# Minibinder design against a SelB C-terminal domain

The binder covered a surface of the SelB C-terminal domain-containing protein from Flavonifractor that ran from the target's first helix, across short strands, to a patch formed by later helices. Alanines and leucines made up much of this surface, with arginines among them.

Target sequence: MEPRFAGRIREARRACRRLKERGVLLELSPGHLLHAGAVRAAEARLRGRFGPAPFSLAEARDALGCSRRCALLLLEHWDASGVTRRQGEGRIFSTSA

Starting minibinder, 83 residues: MTLEELVEKGYEYVENQGLAGILKASQILYQIIESLPEKLKSEEDLEKYLNLVEKMVEAPFESVESFIEMMESYKKDIESILS

Co-folded model of the target and the binder:
Amino acid sequence: MEPRFAGRIREARRACRRLKERGVLLELSPGHLLHAGAVRAAEARLRGRFGPAPFSLAEARDALGCSRRCALLLLEHWDASGVTRRQGEGRIFSTSA
Amino acid sequence: MTLEELVEKGYEYVENQGLAGILKASQILYQIIESLPEKLKSEEDLEKYLNLVEKMVEAPFESVESFIEMMESYKKDIESILS
Repeated sequence: MEPRFAGRIREARRACRRLKERGVLLELSPGHLLHAGAVRAAEARLRGRFGPAPFSLAEARDALGCSRRCALLLLEHWDASGVTRRQGEGRIFSTSA
Repeated sequence: MTLEELVEKGYEYVENQGLAGILKASQILYQIIESLPEKLKSEEDLEKYLNLVEKMVEAPFESVESFIEMMESYKKDIESILS
């Protein structure tokens, strides 16, 4: 009984770790993880608001309704993954879908 | 803060803030999911936890409304595990 249950607790911990490994959870900075779906919803909101036009960090923050830090972390994530790039003092969505 | 209080806080964010709430709730959800294995007391609760994780892998995020529905389902599962 106890050894079987203890083994299943380890299974639960492995399942949790796999969420990040499979990209279900995205770690934007140490200890700041978001569900990938929430990140995609935020991207869709900004694409709908700005389309091909450049936007600032403040404009992104306001469109998302979140903190400045959360907006910055999202934009840095998207810069690193090629979703956005810097253009002047703002950012623009990179071409492609 | 207790795990139960964390669950209620996450739910409040989803209900009250739209996308901003979803972003905050998503962060809190990870804290909950990461800490739950150490609180499991039975094989029944463990099965509920494993099923919850599988639902997260399959979750569609197309809108605020679909995220709210998903979070309500997660809350019910989490409350069942903690009860």

The binder engaged mainly through helices 2 and 3. All structures and outcomes here were computed, and none was measured. Each variant was built on the best design so far, called the parent, and its mutations were carried forward only if it beat that parent.

## 1. Met56Glu + Val57Leu

According to the model, Met56Glu + Val57Leu likely diminished binding greatly. In the parent, these helix 3 residues lay against target Leu19, Arg22 and Val24. The variant could not be placed reliably, perhaps because glutamate brought a charge to a nonpolar contact.

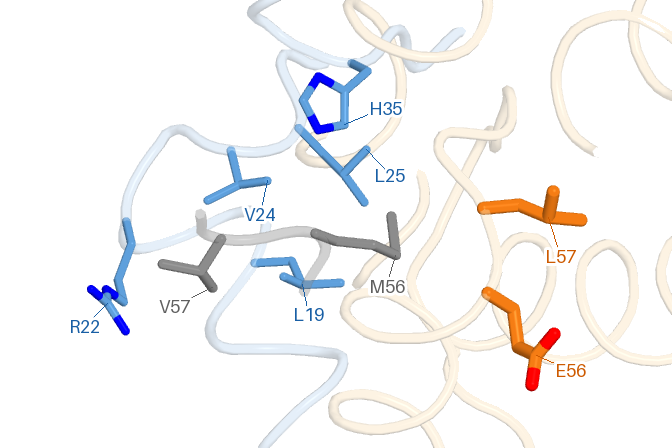
Met56Glu + Val57Leu overlaid on the parent's pose, with old side chains gray, new ones orange, and target Leu19, Arg22, Val24 and His35 blue. Each close-up shows one of several predicted models, with close polar atoms joined by dashes; the text counts only contacts that most of the models share.

## 2. Ile22Met + Ile33Phe

The Ile22Met + Ile33Phe variant performed better than the parent in prediction and replaced it. Both helix 2 isoleucines had only grazed the target. Met22 now rested on target Ala38 and Phe33 on target Leu19, while binder Met56 gained target Val24, Leu25 and His35. Longer nonpolar side chains probably filled gaps, though neither mutation was tested alone.

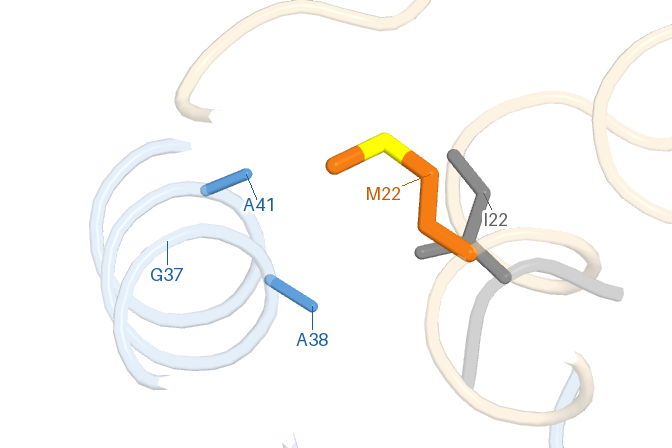
Ile22Met beside target Gly37, Ala38 and Ala41.

## 3. Phe33Gly + Glu47Leu

Phe33Gly + Glu47Leu yielded a much looser predicted binder, with no dependable binding mode. Phe33 had covered target Leu19, whereas Glu47 on helix 3 had hardly reached target Arg8. Glycine removed the ring and may also have destabilized helix 2.

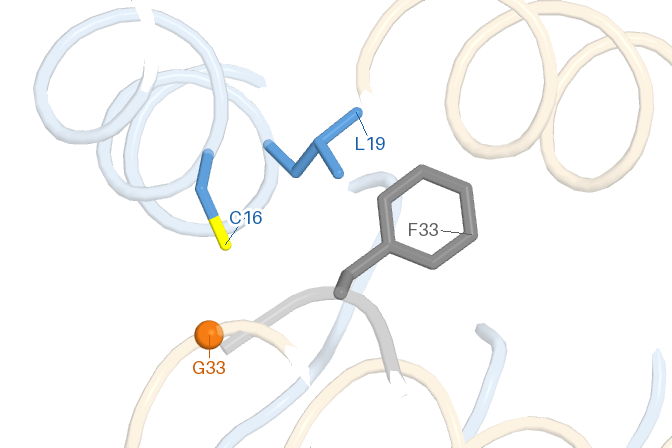
Phe33Gly overlaid on the parent's pose, near target Cys16 and Leu19.

## 4. Ser42Gly + Leu46Trp

With Ser42Gly + Leu46Trp, predicted affinity fell. Loop position 42 stayed marginal to the interface. On helix 3, Trp46 kept leucine's contact with target Arg8 and added Phe5, Ile9 and Ala12. However, binder Leu40 lost target Ile9, and binder Met56 lost target Val24 and His35, suggesting that the bulky ring disturbed the fit elsewhere.

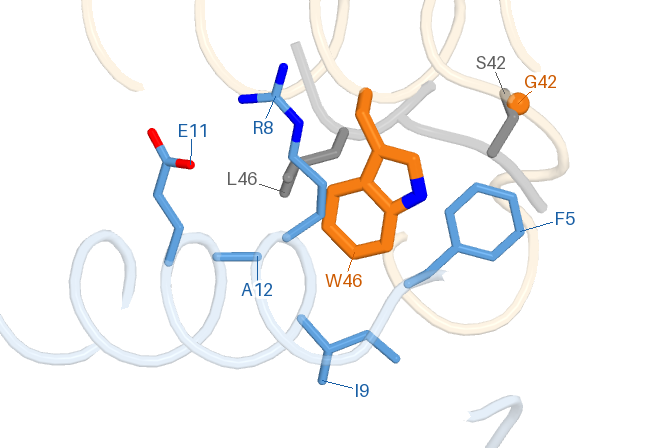
Ser42Gly + Leu46Trp beside target Phe5, Arg8, Ile9 and Ala12.

## 5. Tyr49Arg + Glu62Gly

The binder received Tyr49Arg + Glu62Gly, and the modelled outcome was a steep decline. Tyr49 on helix 3 had covered target Ala12, and loop residue Glu62 had formed a salt bridge with target Arg40. No trustworthy complex emerged, and either substitution could have been responsible.

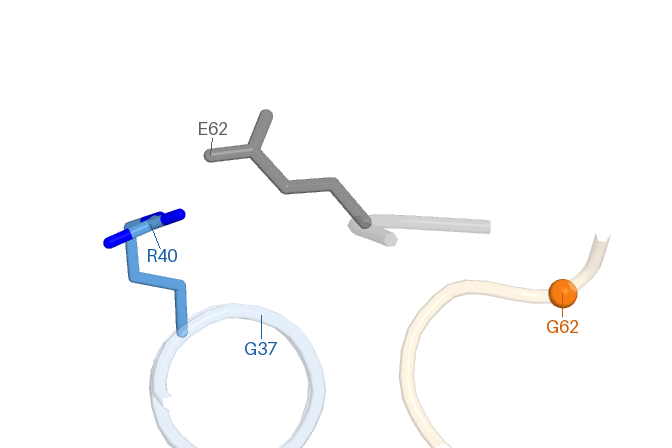
Glu62Gly overlaid on the parent's pose, near target Gly37 and Arg40.

## 6. Val53Tyr + Phe61Tyr

The binder with Val53Tyr + Phe61Tyr was expected to bind less avidly than the parent. Tyr53 on helix 3 kept valine's contacts with target Ala15 and Leu19, while loop residue Tyr61 kept target His35 and added Gly37. Binder Met56, however, lost target Val24, Leu25 and His35, possibly crowded by its larger neighbors.

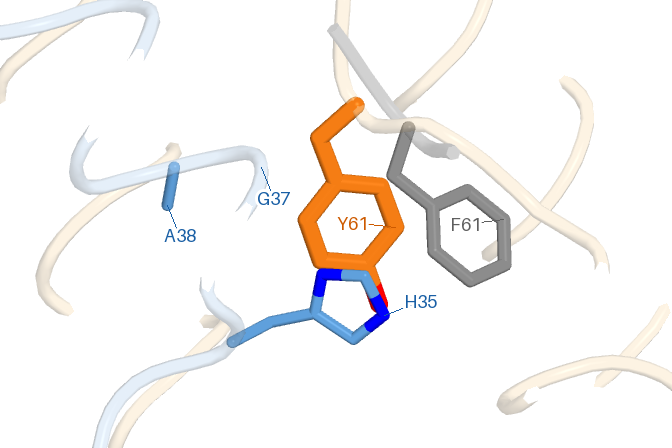
Phe61Tyr beside target His35, Gly37 and Ala38.

## 7. Ser26His + Pro37Gly

By the model's account, Ser26His + Pro37Gly likely weakened binding severely, and the binder's placement became uncertain. On helix 2, Ser26 had hydrogen-bonded to the backbone of target His35, and Pro37 had sat against target Ala12 and Arg13. Histidine may have been too large for serine's niche, and glycine offered no replacement for the proline ring.

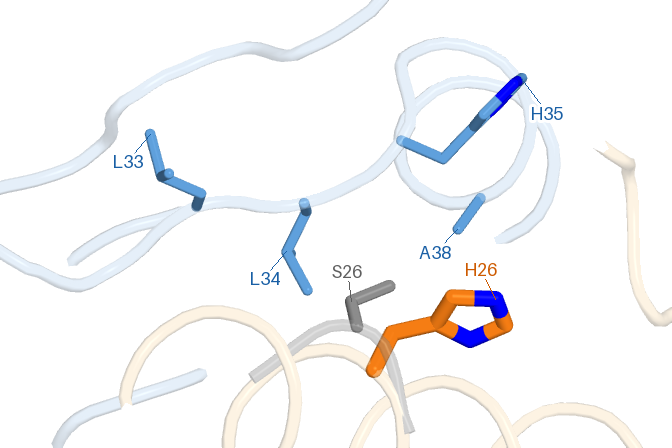
Ser26His beside target Leu33, Leu34, His35 and Ala38.

## 8. Phe33Ala + Glu62Ser

The Phe33Ala + Glu62Ser variant performed far worse than the parent in the model. Ala33 lost target Leu19 and only brushed Cys16, while Ser62 gave up the salt bridge to target Arg40. Binder Met22 and Met56 also lost contacts. Both the missing bulk and the missing charge plausibly contributed.

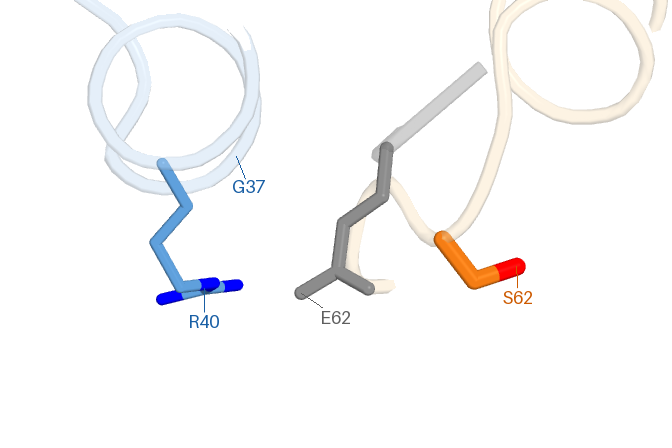
Glu62Ser near target Gly37 and Arg40.

## 9. Glu43Pro + Leu46Ala

Glu43Pro + Leu46Ala, both in helix 3, yielded a looser predicted binder. Pro43 settled against target Phe5, which glutamate had only skimmed, and Ala46 still met target Arg8. Binder Glu47 even gained a salt bridge to that arginine, so the contacts did not explain the decline.

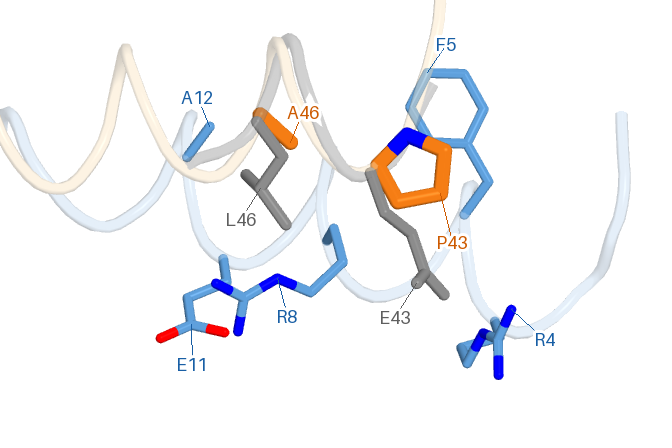
Glu43Pro + Leu46Ala beside target Arg4, Phe5, Arg8 and Ala12.

## 10. Phe61Gln + Glu62Asp

With Phe61Gln + Glu62Asp, predicted affinity rose sharply, and this variant became the parent. In the loop after helix 3, Gln61 retained the contact with target His35. Asp62 preserved the salt bridge to target Arg40 and added Gly37, while binder Tyr30 gained target Lys20. A shorter acid beside a polar neighbor may have seated the loop more snugly, but the two contributions could not be separated.

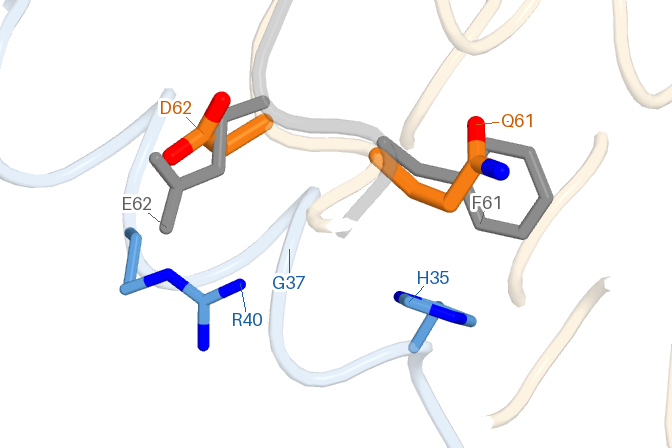
Phe61Gln + Glu62Asp beside target His35, Gly37 and Arg40.

## 11. Leu36Tyr + Ala59Gly

The change was Leu36Tyr + Ala59Gly, and computed binding declined. Neither position 36 in helix 2 nor loop position 59 consistently touched the target, before or after. The effect was probably indirect: binder Leu23 changed partners, and binder Ser26 lost its hydrogen bond to target His35.

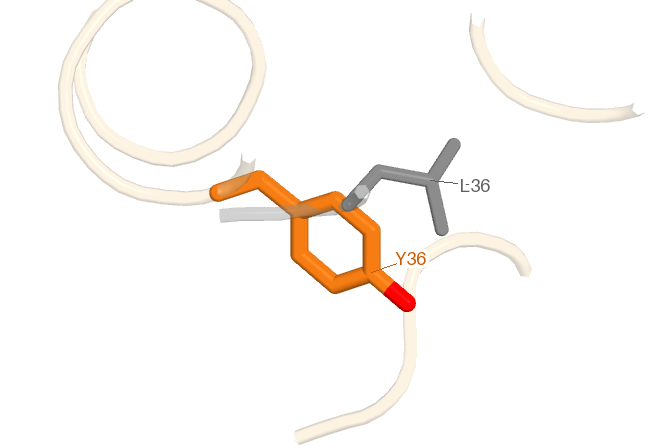
Leu36Tyr, with no target residue near enough to be drawn.

## 12. Leu40Phe + Ser42Val

The binder with Leu40Phe + Ser42Val was expected to bind far less avidly than the parent. In the loop between helices 2 and 3, position 40 traded target Phe5 for Ala12, while position 42 remained peripheral. Binder Leu46 also lost target Phe5, and distant binder Asp62 lost target Gly37, hinting at a shift across the interface.

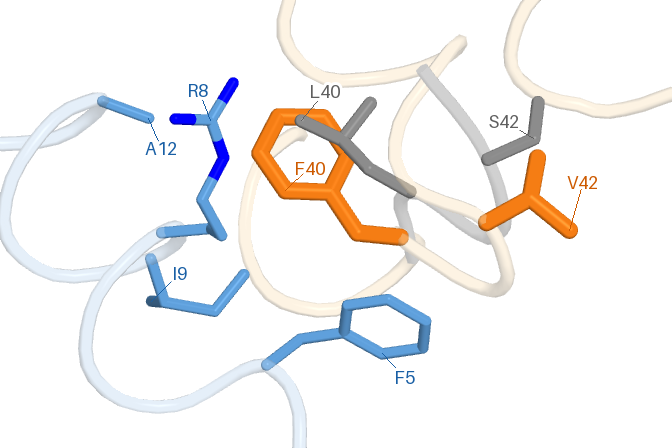
Leu40Phe + Ser42Val beside target Phe5, Arg8, Ile9 and Ala12.

## 13. Tyr49Phe + Asp62Tyr

The model indicated that Tyr49Phe + Asp62Tyr likely diminished binding greatly. Phe49 kept target Ala12 and added Cys16, but Tyr62 lost hold of target Gly37 and Arg40. Neutral tyrosine could not supply a salt bridge, which seemed the likelier cause.

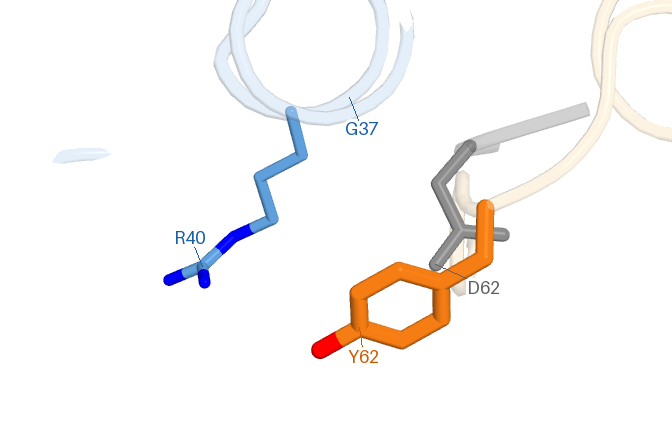
Asp62Tyr near target Gly37 and Arg40.

## 14. Leu29Arg + Asp62Tyr

The Leu29Arg + Asp62Tyr variant performed much worse than the parent in prediction. Leu29 on helix 2 had leaned on target His35, which arginine scarcely reached. Tyr62 again abandoned target Arg40, supporting a role for the acid without isolating it.

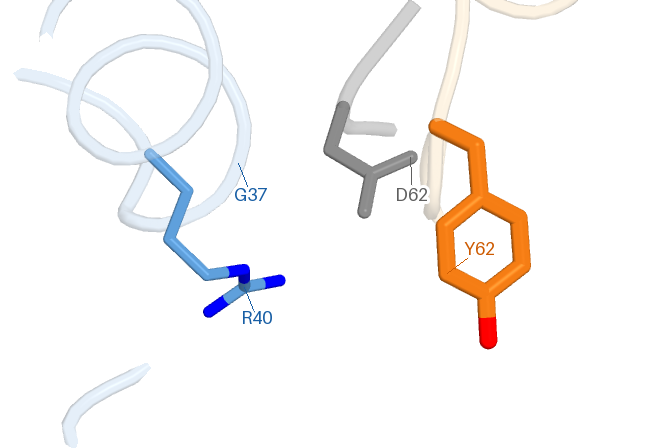
Asp62Tyr with target Gly37 and Arg40.

## 15. Leu23Phe + Leu50Arg

Leu23Phe + Leu50Arg yielded a far looser binder in the model. On helix 2, Phe23 extended beyond target Ala38 to Ala42, Leu64, Cys66, Cys70 and Leu74. On helix 3, Arg50 lost leucine's faint contact with the target's first helix. Binder Gln27, Leu29 and Pro37 also lost contacts, so the ring's gains may have come at the expense of helix 2's overall fit.

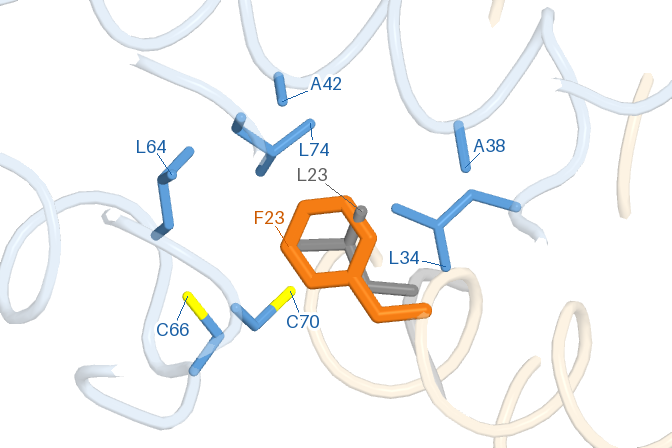
Leu23Phe among target Ala38, Ala42, Leu64, Cys66, Cys70 and Leu74.

## 16. Leu19Phe + Leu40Ile

With Leu19Phe + Leu40Ile, computed affinity fell. Binder Phe19 on helix 2 kept target Ala41, Ala42 and Arg45 and added Leu64, but Ile40 lost target Phe5. Binder Ser26 and Gln27 slipped off target Leu34, and binder Leu29 off target His35, which perhaps outweighed the gain.

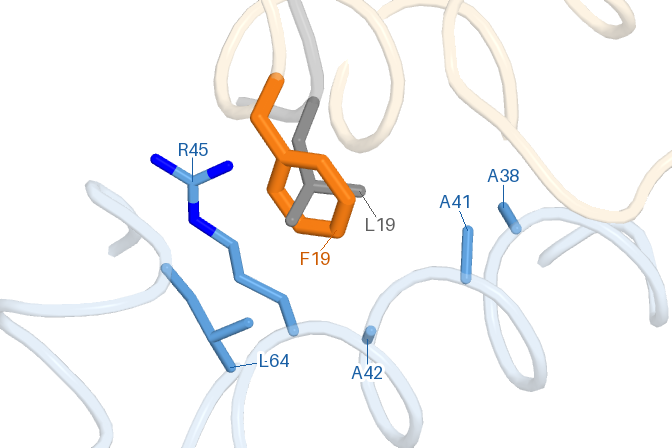
Leu19Phe beside target Ala41, Ala42, Arg45 and Leu64.

## 17. Leu29Phe + Glu38Gln

The binder received Leu29Phe + Glu38Gln in helix 2, and the predicted outcome was a large decline. Phe29 lost leucine's contact with target His35, while position 38 still only grazed target Arg13. Binder Gln27 gained hydrogen bonds to the target backbone, but binder Glu43 lost its salt bridge to target Arg8 and binder Met56 lost target Leu25. The ring may have fitted poorly in leucine's place.

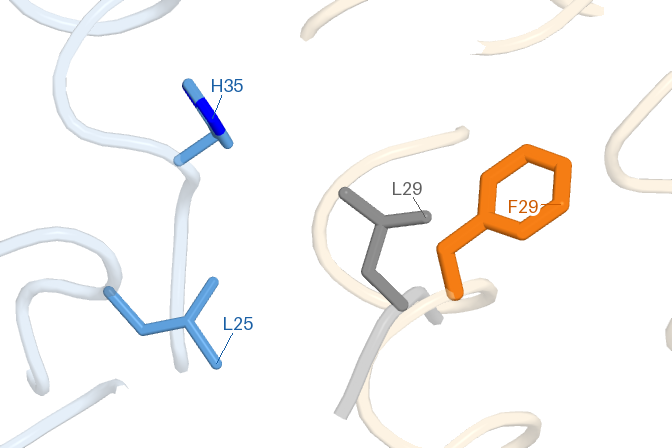
Leu29Phe near target Leu25 and His35.

## The best design

The best design came from variant 10 and carried Ile22Met + Ile33Phe + Phe61Gln + Glu62Asp. It was predicted to bind far better than the starting design, with a confidently modelled interface.

Final sequence: MTLEELVEKGYEYVENQGLAGMLKASQILYQIFESLPEKLKSEEDLEKYLNLVEKMVEAPQDSVESFIEMMESYKKDIESILS

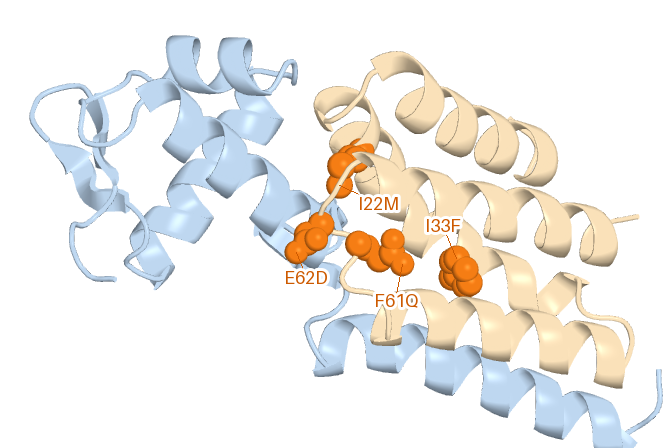
The final complex, with the target pale blue, the binder pale orange and side chains that differ from the start as orange spheres.

## What the predictions favored

The interface centered on target His35, surrounded by binder Ser26, Leu29, Met56, Gln61 and Phe67. The predictions favored a small hydrogen-bonding residue at binder position 26, leucine at 29 and a flexible nonpolar side chain at 56. Facing target Arg40, they favored an acid at 62, best as aspartate paired with Gln61.

Nonpolar packing carried much of the rest. Binder Met22 and Phe33 were favored as a pair. Binder Leu19, Met22 and Leu23 covered the alanines from target Ala38 to Ala42, while binder Tyr30, Pro37, Leu40, Leu46, Tyr49 and Val53 lined the target's first helix.

Because mutations always came in pairs, advice on single positions remained an inference. The predictions argued against removing the acid at binder position 62, shrinking 33, replacing Leu40, or putting charges at 29, 49, 50 or 56. They also disfavored variants with aromatic rings at 19, 23, 46 or 53, where local contacts held or grew but packing elsewhere was lost.